Target, an ABC transporter permease from Priestia: MRKRRNEGQSTPWFNNQSEGVNLIANSSTSSAFRAVNITAQQPITVENLTKVSYPNEEFDIRNEYSPNVSTFIPQENGVYSITGSVFFVPANAAINHRLSVFIFVNNVERARVDSFFVGGIAGGVNHTASVNTILQLQASDQVEVFVLTRGVSGIIQFDDEGTHFEAARVPSPTT

Starting design, a 74-residue minibinder: MDDNMTDDEVMDAFLDAQAEFFKKHGISDLLDGKAAITEELLEKYEKQMEIFYEELRKNKSEEFVKNLARLLDQ

Modelled complex:
């Protein structure tokens, strides 16, 4: 960028930015990410609790999501709205099965949803299941999505509408 | 016993029984099938499920069967 011209020593562009950055950091902390899987199907073996892969980052305001391990690691203490969603395709839709989707924090289950699917002619075979929760988190907590299928194996379909993981910090103290 | 089970326990027991039935009758590969889901596969599965439900009615309490039927209707 062209160096700013001012009377004597300008306020460089960033002098007010420094004040602005401090005010923004003190008055609100923006934190949000959204990750999806648009890369590859993820195999899910029956009776096997499995971490869901979300390798494709749509956005990550504070660089708090690690796509390689599909883990959200908040940088600030606070209260977070968290959603994990999977589009599950059973290996055989005719087979009765139960799909569970979990939010884990530091390897401890903190939220889940259970969906039971009656096999056969249940119309619409879209098996999207979503868990949504609000949790108080500490900086450096590790937040992950897990699934468990009972009754039938299957896959998590690559689909940005049904297979997604996101969180946003709601206004909350940092301490 | 069976008559004091929560809804989750009833569903888990049902899924356990379904898995054992499929294993016993050599059709467990329908659970993990890589084959395309065809009309023939669905007809085969439906026939096996009728046999399985009949065995379930014989081997489980009346209360279990009633609770399961209620849960499957949802």
């Amino acid at each position: 960028m062209r160096k700013r011209r001012n009377e004597g020593q300008s306020t460089p562009w960033f002098n007010n930015q420094s004040e602005g950055v401090n005010l923004i950091a003190n008055s609100s902390t923006s934190s949000a990410f959204r990750a999806v899987n648009i890369t590859a199907q993820q195999p899910i073996t029956v009776e096997n609790l499995t971490k869901v892969s979300y390798p494709n980052e749509e956005f990550d305001i504070r660089n708090e999501y690690s796509p390689n391990v599909s883990t959200f690691i908040p940088q600030e203490n606070g209260v977070y709205s968290i959603t994990g969603s999977v589009f599950f395709v059973p290996a055989n839709a005719a087979i009765n099965h139960r799909l569970s989707v979990f939010i884990f924090v530091n390897n401890v289950e903190r939220a889940r949803v259970d969906s039971f699917f009656v096999g056969g002619i249940a119309g619409g075979v879209n098996h999207t299941a979503s868990v949504n929760t609000i949790l108080q988190l500490q900086a450096s907590d590790q937040v992950e999505v897990f699934v468990l299928t009972r009754g039938v194996s299957g896959i998590i379909q690559f689909d940005d509408e049904g297979t997604h993981f996101e969180a946003a910090r709601v206004p909350s103290p940092t301490t | 016993m069976d008559d004091n089970m929560t809804d989750d326990e009833v569903m888990d027991a049902f899924l356990d029984a379904q898995a054992e039935f499929f294993k016993k009758h050599g059709i467990s590969d329908l659970l993990d099938g890589k084959a395309a889901i065809t009309e023939e596969l669905l007809e085969k599965y439906e026939k096996q499920m009728e046999i399985f439900y009949e065995e379930l009615r014989k081997n489980k309490s009346e209360e279990f069967v009633k609770n399961l039927a209620r849960l499957l209707d949802q």

The site combines strand residues of the target (H97, R98, D114, F116 and R150) with several of its loops: V46 and E47, the stretch from A91 to N96, V118, and G151 to S153. All structures and effects on binding described here are computed rather than measured, and they may be mistaken.

## Trial 1

L31I + A36P is predicted to be advantageous. The starting design has no reliable placement on the target, so there are no old contacts to compare. Now I31, in a binder loop, rests against target I95 and V152, and its backbone hydrogen bonds to S153. P36 makes no lasting contact. A β-branched isoleucine and a proline could both restrict the loop's conformation, though their effects cannot be separated. This design becomes the parent, the best so far, on which further mutations are made.

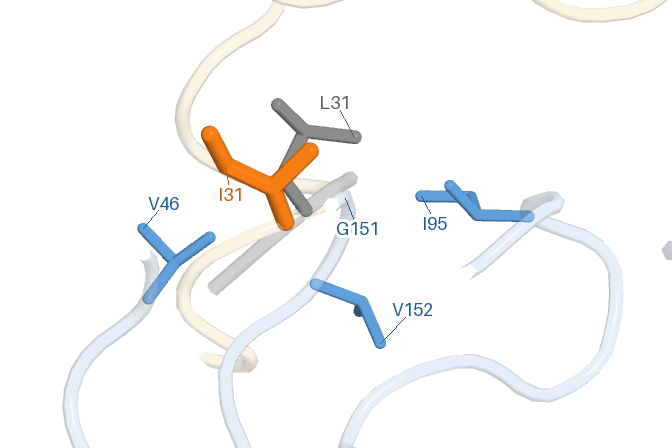
L31I near target V46, I95, G151 and V152, with the old side chain gray, the new one orange and target residues blue. Throughout, dashed lines are the polar contacts of just the one model drawn; the discussion ignores those that don't recur across predictions.

## Trial 2

The prediction for L30P + Y45F is that it is tolerated, with no real change. On binder helix 2, F45 lacks the hydroxyl, loses the hydrogen bond to the backbone of target A94, and only grazes A94 and N96. Loop residue 30 trades glancing contacts with target N92, I95 and V152 for packing against V46. Gains and losses may simply cancel, and the parent stays.

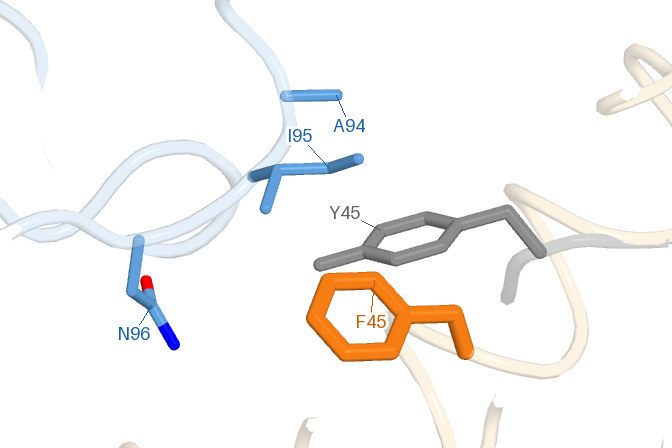
Y45F beside target A94, I95 and N96.

## Trial 3

D8Y + F14L, both on helix 1, is predicted to be advantageous. Binder D8 forms a salt bridge with target R98 but also lies near the like charge of D114. Neutral Y8 gives up the bridge and lies against D114, so relief of repulsion may outweigh the lost ion pair. The smaller L14 keeps target N96 and lets go of F116, while binder L15 and L72 gain contacts with N96 and V118, respectively. Both mutations are carried forward.

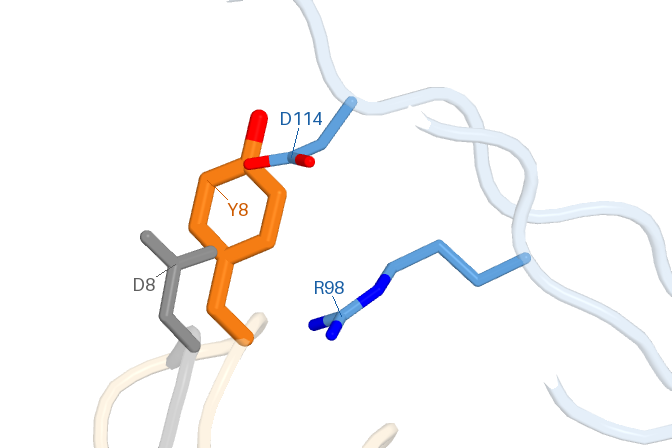
D8Y with target R98 and D114.

## Trial 4

M11G + D12Q + L30Y is predicted to be damaging. Binder D12 forms salt bridges with target R98 and R150. Q12 still reaches both and hydrogen bonds to R98, but it cannot offset their charge. G11 gives up the methionine's packing against target F116, and glycine is also a poor helix former. Y30 only brushes target N92, as leucine does. The helix 1 changes look the likelier cause, and the parent is retained.

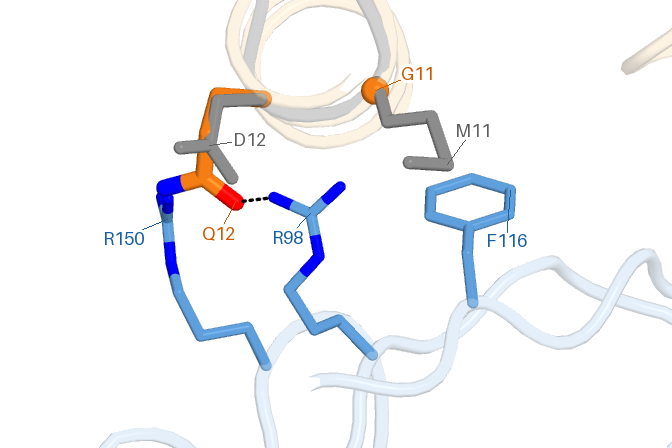
D12Q and M11G facing target R98, F116 and R150.

## Trial 5

With A19M + L30G + I37L, the change is predicted to be advantageous. On helix 1, M19 reaches target E47, where alanine has no steady partner. In the binder loop, G30 replaces a glancing contact with a backbone hydrogen bond to target N92, perhaps because glycine allows a conformation that leucine disfavors. L37 settles against N92, which isoleucine only skims, and binder L42 picks up target A94. Any of the mutations could contribute, and all enter the parent.

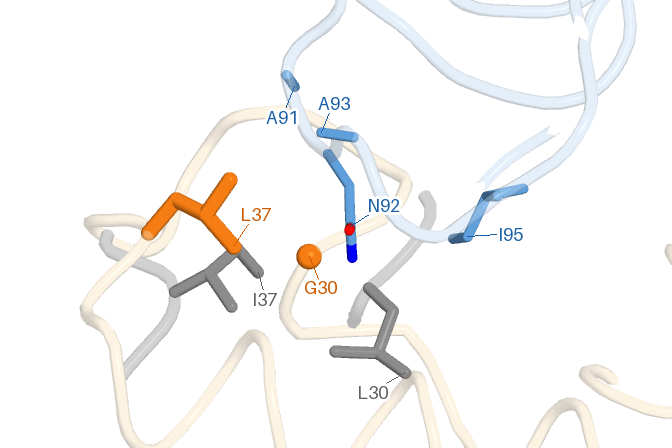
I37L and L30G near target A91, N92, A93 and I95.

## Trial 6

L15I + H25R is also predicted to be advantageous. Binder residue 15 lies on helix 1 among target N96, H97, F116 and R150, and isoleucine keeps these neighbors while losing R98. R25, like the histidine, has no persistent contact. The gains appear elsewhere: binder M19 meets target G151, and the backbone of binder D32 hydrogen bonds to S153. A subtle reseating of the helix might explain this. The pair is kept.

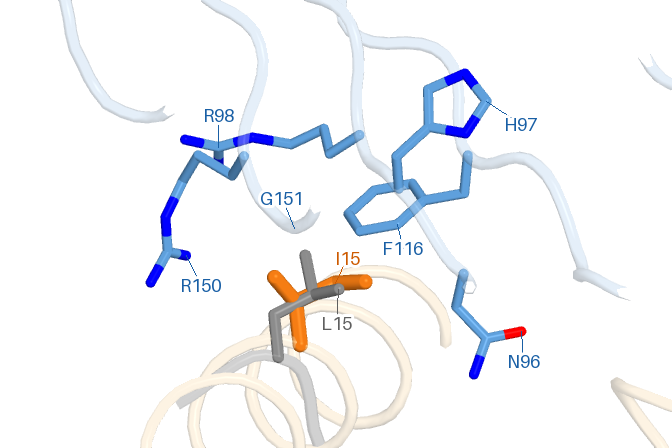
L15I among target N96, H97, R98, F116, R150 and G151.

## Trial 7

D12L + L37S is predicted to be severely damaging. L12 finds target F116 but forfeits the salt bridges to R98 and R150. The short, polar S37 no longer holds against target N92, and the loop hydrogen bonds from binder G30 to N92 and from I31 to S153 disappear. Both the charged patch and the loop suffer, so neither mutation can take the blame alone. The parent is unchanged.

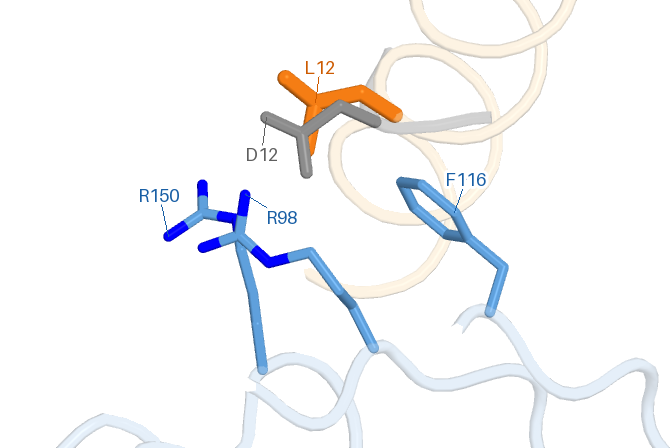
D12L with target R98, F116 and R150.

## Trial 8

K44E + E55A, on helix 2, is predicted to be strongly damaging, although neither position has a steady target contact before or after. Binder G30 and D32 lose their backbone hydrogen bonds, and Y45 leaves target N92 while gaining a hydrogen bond to N96. Altered charges within the binder might shift the pose, but the mutated residues' own contacts explain nothing. Neither mutation is kept.

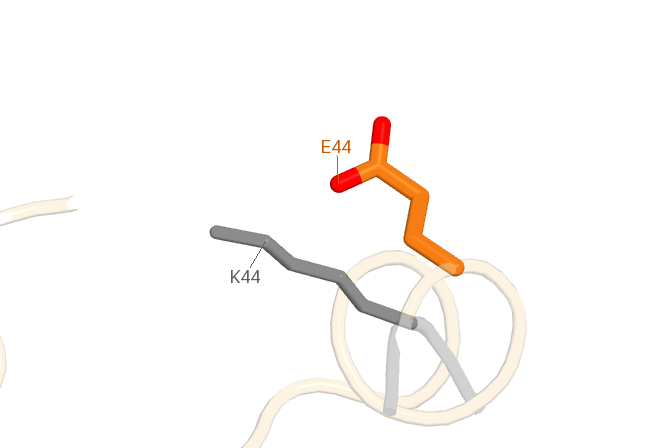
K44E, with the old binder laid onto the new pose and no target residue close enough to draw.

## Trial 9

Q18S + E63K is predicted to be very damaging. From helix 1, Q18 lies along target N96 and hydrogen bonds to it, including to its backbone. Serine is polar too, but seems too short, and makes only a faint contact. Binder L42 and Y45 also lose their hold on target A94 and N92, respectively. Residue 63, on helix 3, has no stable contact in either form. The parent stands.

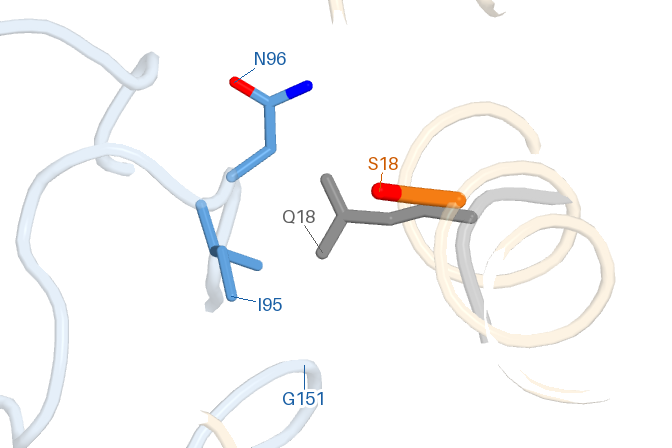
Q18S beside target I95, N96 and G151.

## Trial 10

Paired differently, as Q18S + D29G, the serine is again part of a change predicted to be severely damaging. The hydrogen bonds to target N96 are gone once more. G29 brushes target I95 and G151 to S153, where the aspartate has no steady contact, but nearby binder G30 and D32 lose their backbone hydrogen bonds. The repeat points toward Q18S without isolating it, and this design is dropped.

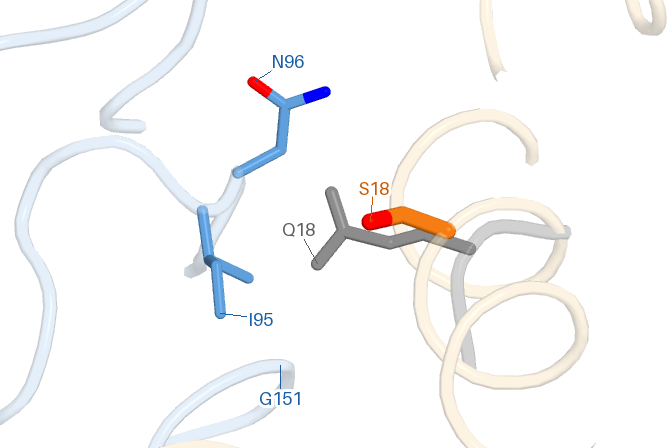
Q18S in this design, with target I95, N96 and G151.

## Trial 11

For I15L + Q18G, the effect is predicted to be strongly damaging. L15 keeps target N96, H97 and F116 and exchanges R150 for R98, while G18 has no side chain to offer N96. Earlier parents carry leucine at 15, so the loss of glutamine, perhaps compounded by glycine in a helix, is the more plausible cause. The parent keeps I15 and Q18.

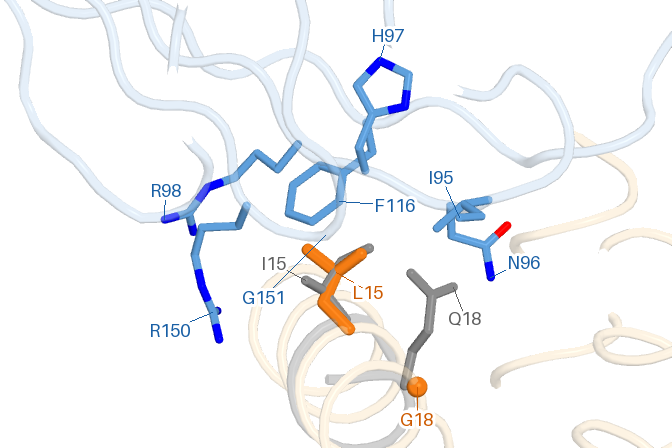
I15L and Q18G near target N96, H97, R98, F116 and R150.

## Trial 12

L37T + Y45Q is predicted to be highly damaging. In the parent, both binder side chains lie against target N92, and Y45 also covers I95. T37 withdraws to a light touch on A91. Q45 stays on N92 and even hydrogen bonds to it, but loses I95, and the bond from binder G30 to N92 goes too. The new polar contact apparently cannot replace the nonpolar cover over this target loop. Both mutations are discarded.

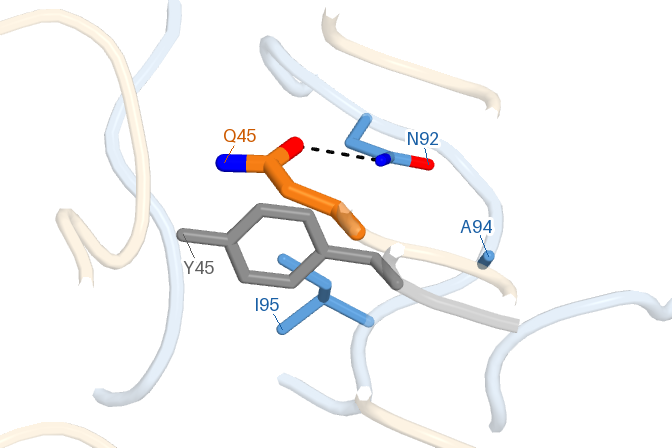
Y45Q against target N92, A94 and I95.

## Trial 13

D12F + L14Q + I15F is predicted to be severely damaging, and the binder can no longer be placed with confidence. F12 cannot form the aspartate's salt bridges with target R98 and R150, and F15 may be too bulky for the space between N96, H97, F116 and R150. Q14 replaces a leucine that only skims N96. With no trustworthy structure these remain inferences, and the parent holds.

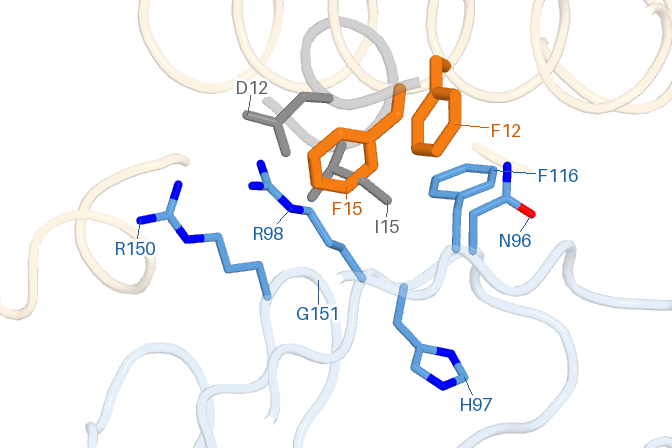
I15F and D12F with target N96, H97, R98, F116 and R150.

## Trial 14

D32H + L37K + E46D is predicted to be very damaging. H32 loses the backbone hydrogen bond to target S153, although binder G33 gains one. K37 leaves target N92 and just reaches A91, while residue 46 grazes target A94 either way. As with serine and threonine, a polar residue at 37 fails to keep the N92 contact, which may be the common problem. None of these is carried forward.

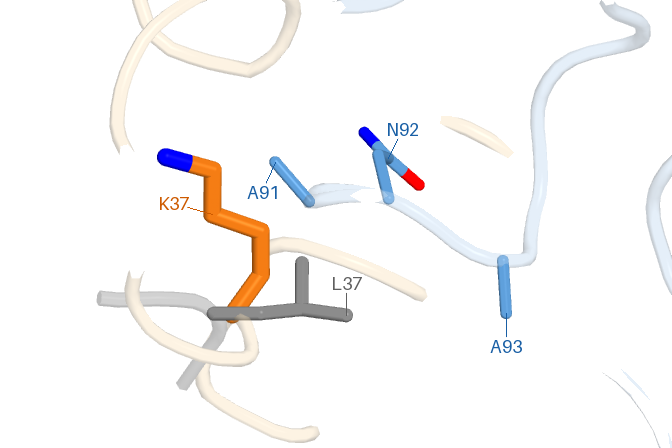
L37K near target A91, N92 and A93.

## Trial 15

L14E + I15Y + L72H is predicted to be severely damaging and leaves no dependable pose. Another aromatic ring replaces binder I15, again suggesting crowding. But E14 also puts a charge in place of a leucine at the edge of target N96, and H72 replaces the helix 3 leucine that meets target V118. Any of these could be responsible, and the parent remains.

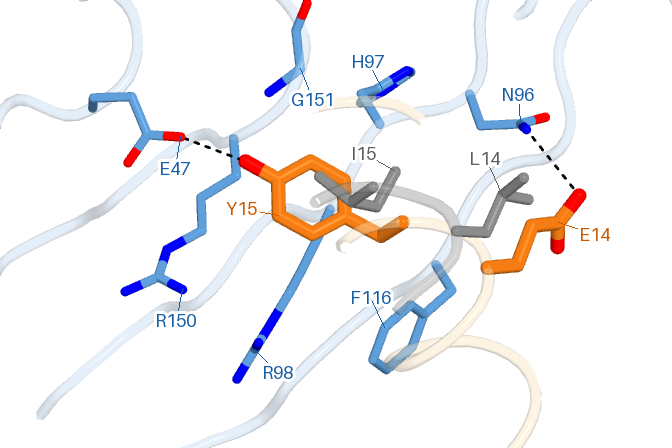
I15Y and L14E near target N96, H97, R98, F116 and R150.

## Trial 16

I27L + K60R is predicted to be advantageous. Both are conservative mutations in binder loops, and neither position has a steady target contact before or after. An effect on the binder's own fold is possible, but the contacts offer no explanation. This design becomes the parent.

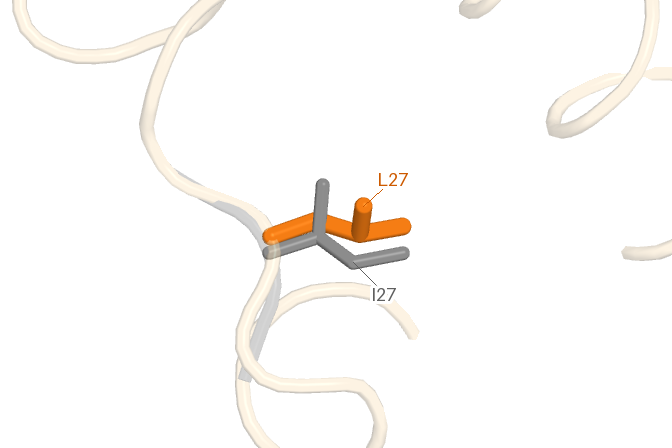
I27L, with no target residue near enough to be drawn.

## Trial 17

L14I + Y53L is predicted to be strongly damaging. On helix 2, Y53 hydrogen bonds to target N96, which leucine cannot do, and L53 loses contact. I14 is as peripheral as L14, skimming N96 and now F116. Despite some new packing by binder I15 and I31, M19 leaves target E47, Y45 leaves I95, and I31 loses some of its hydrogen bonding to S153. The missing tyrosine is the more obvious suspect, and the parent is kept.

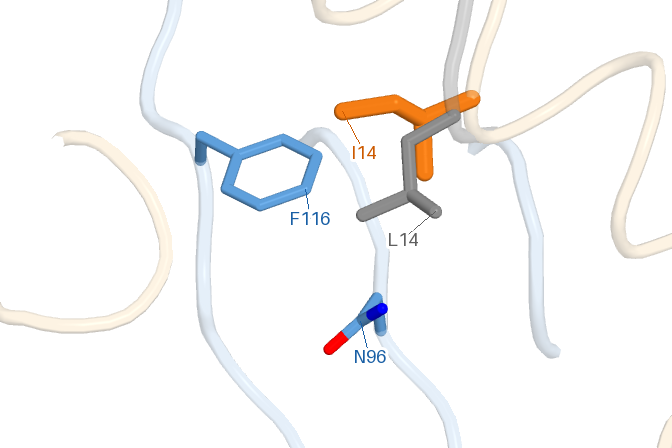
L14I beside target N96 and F116.

## The final design and its target

The best design overall comes from trial 16: MDDNMTDYEVMDALIDAQMEFFKKRGLSDGIDGKAPLTEELLEKYEKQMEIFYEELRKNRSEEFVKNLARLLDQ

It carries D8Y + F14L + L15I + A19M + H25R + I27L + L30G + L31I + A36P + I37L + K60R. Its interface is modelled with confidence, and it is predicted to be far better than the start.

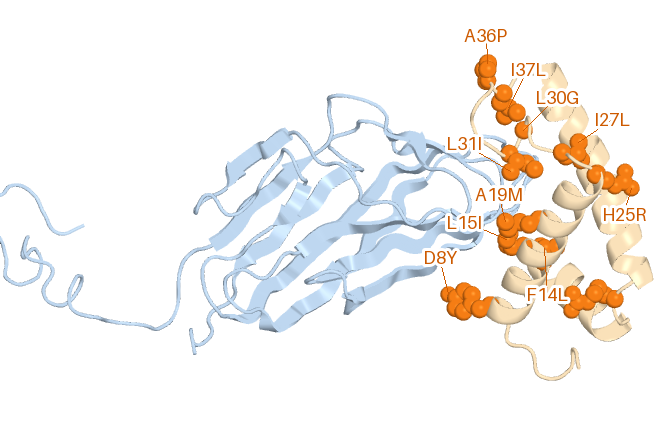
The final complex, with the target pale blue, the binder pale orange and side chains that differ from the start as orange spheres.

Because mutations come in groups, the preferences at single positions are inferred. On helix 1, the predictions favor acidic residues facing the target's arginines: D12 pairs with R98 and R150, and D16 with R150. Beside them belong largely nonpolar side chains, with Y8 and M11 against target F116, a medium-sized aliphatic such as I15 against N96, H97 and R150, and M19 reaching E47 and G151. Binder L72 adds cover on target V118.

Target N96 appears to want long hydrogen-bonding partners, supplied by binder Q18 and Y53. The preceding target residues, N92 to I95, suit the hydrophobic and aromatic side chains of binder F22, L37, L42 and Y45, though phenylalanine at 45 is tolerated in an early design. The binder loop contributes through its backbone, with G30 bonded to target N92, and I31 and D32 to S153.

The predictions argue against removing the charge at binder position 12, shortening Q18, placing an aromatic ring at 15 or a polar residue at 37, and giving up the aromatic side chains at 45 and 53. They also favor caution away from the interface, where mutations with no target contact can move the predicted outcome in either direction.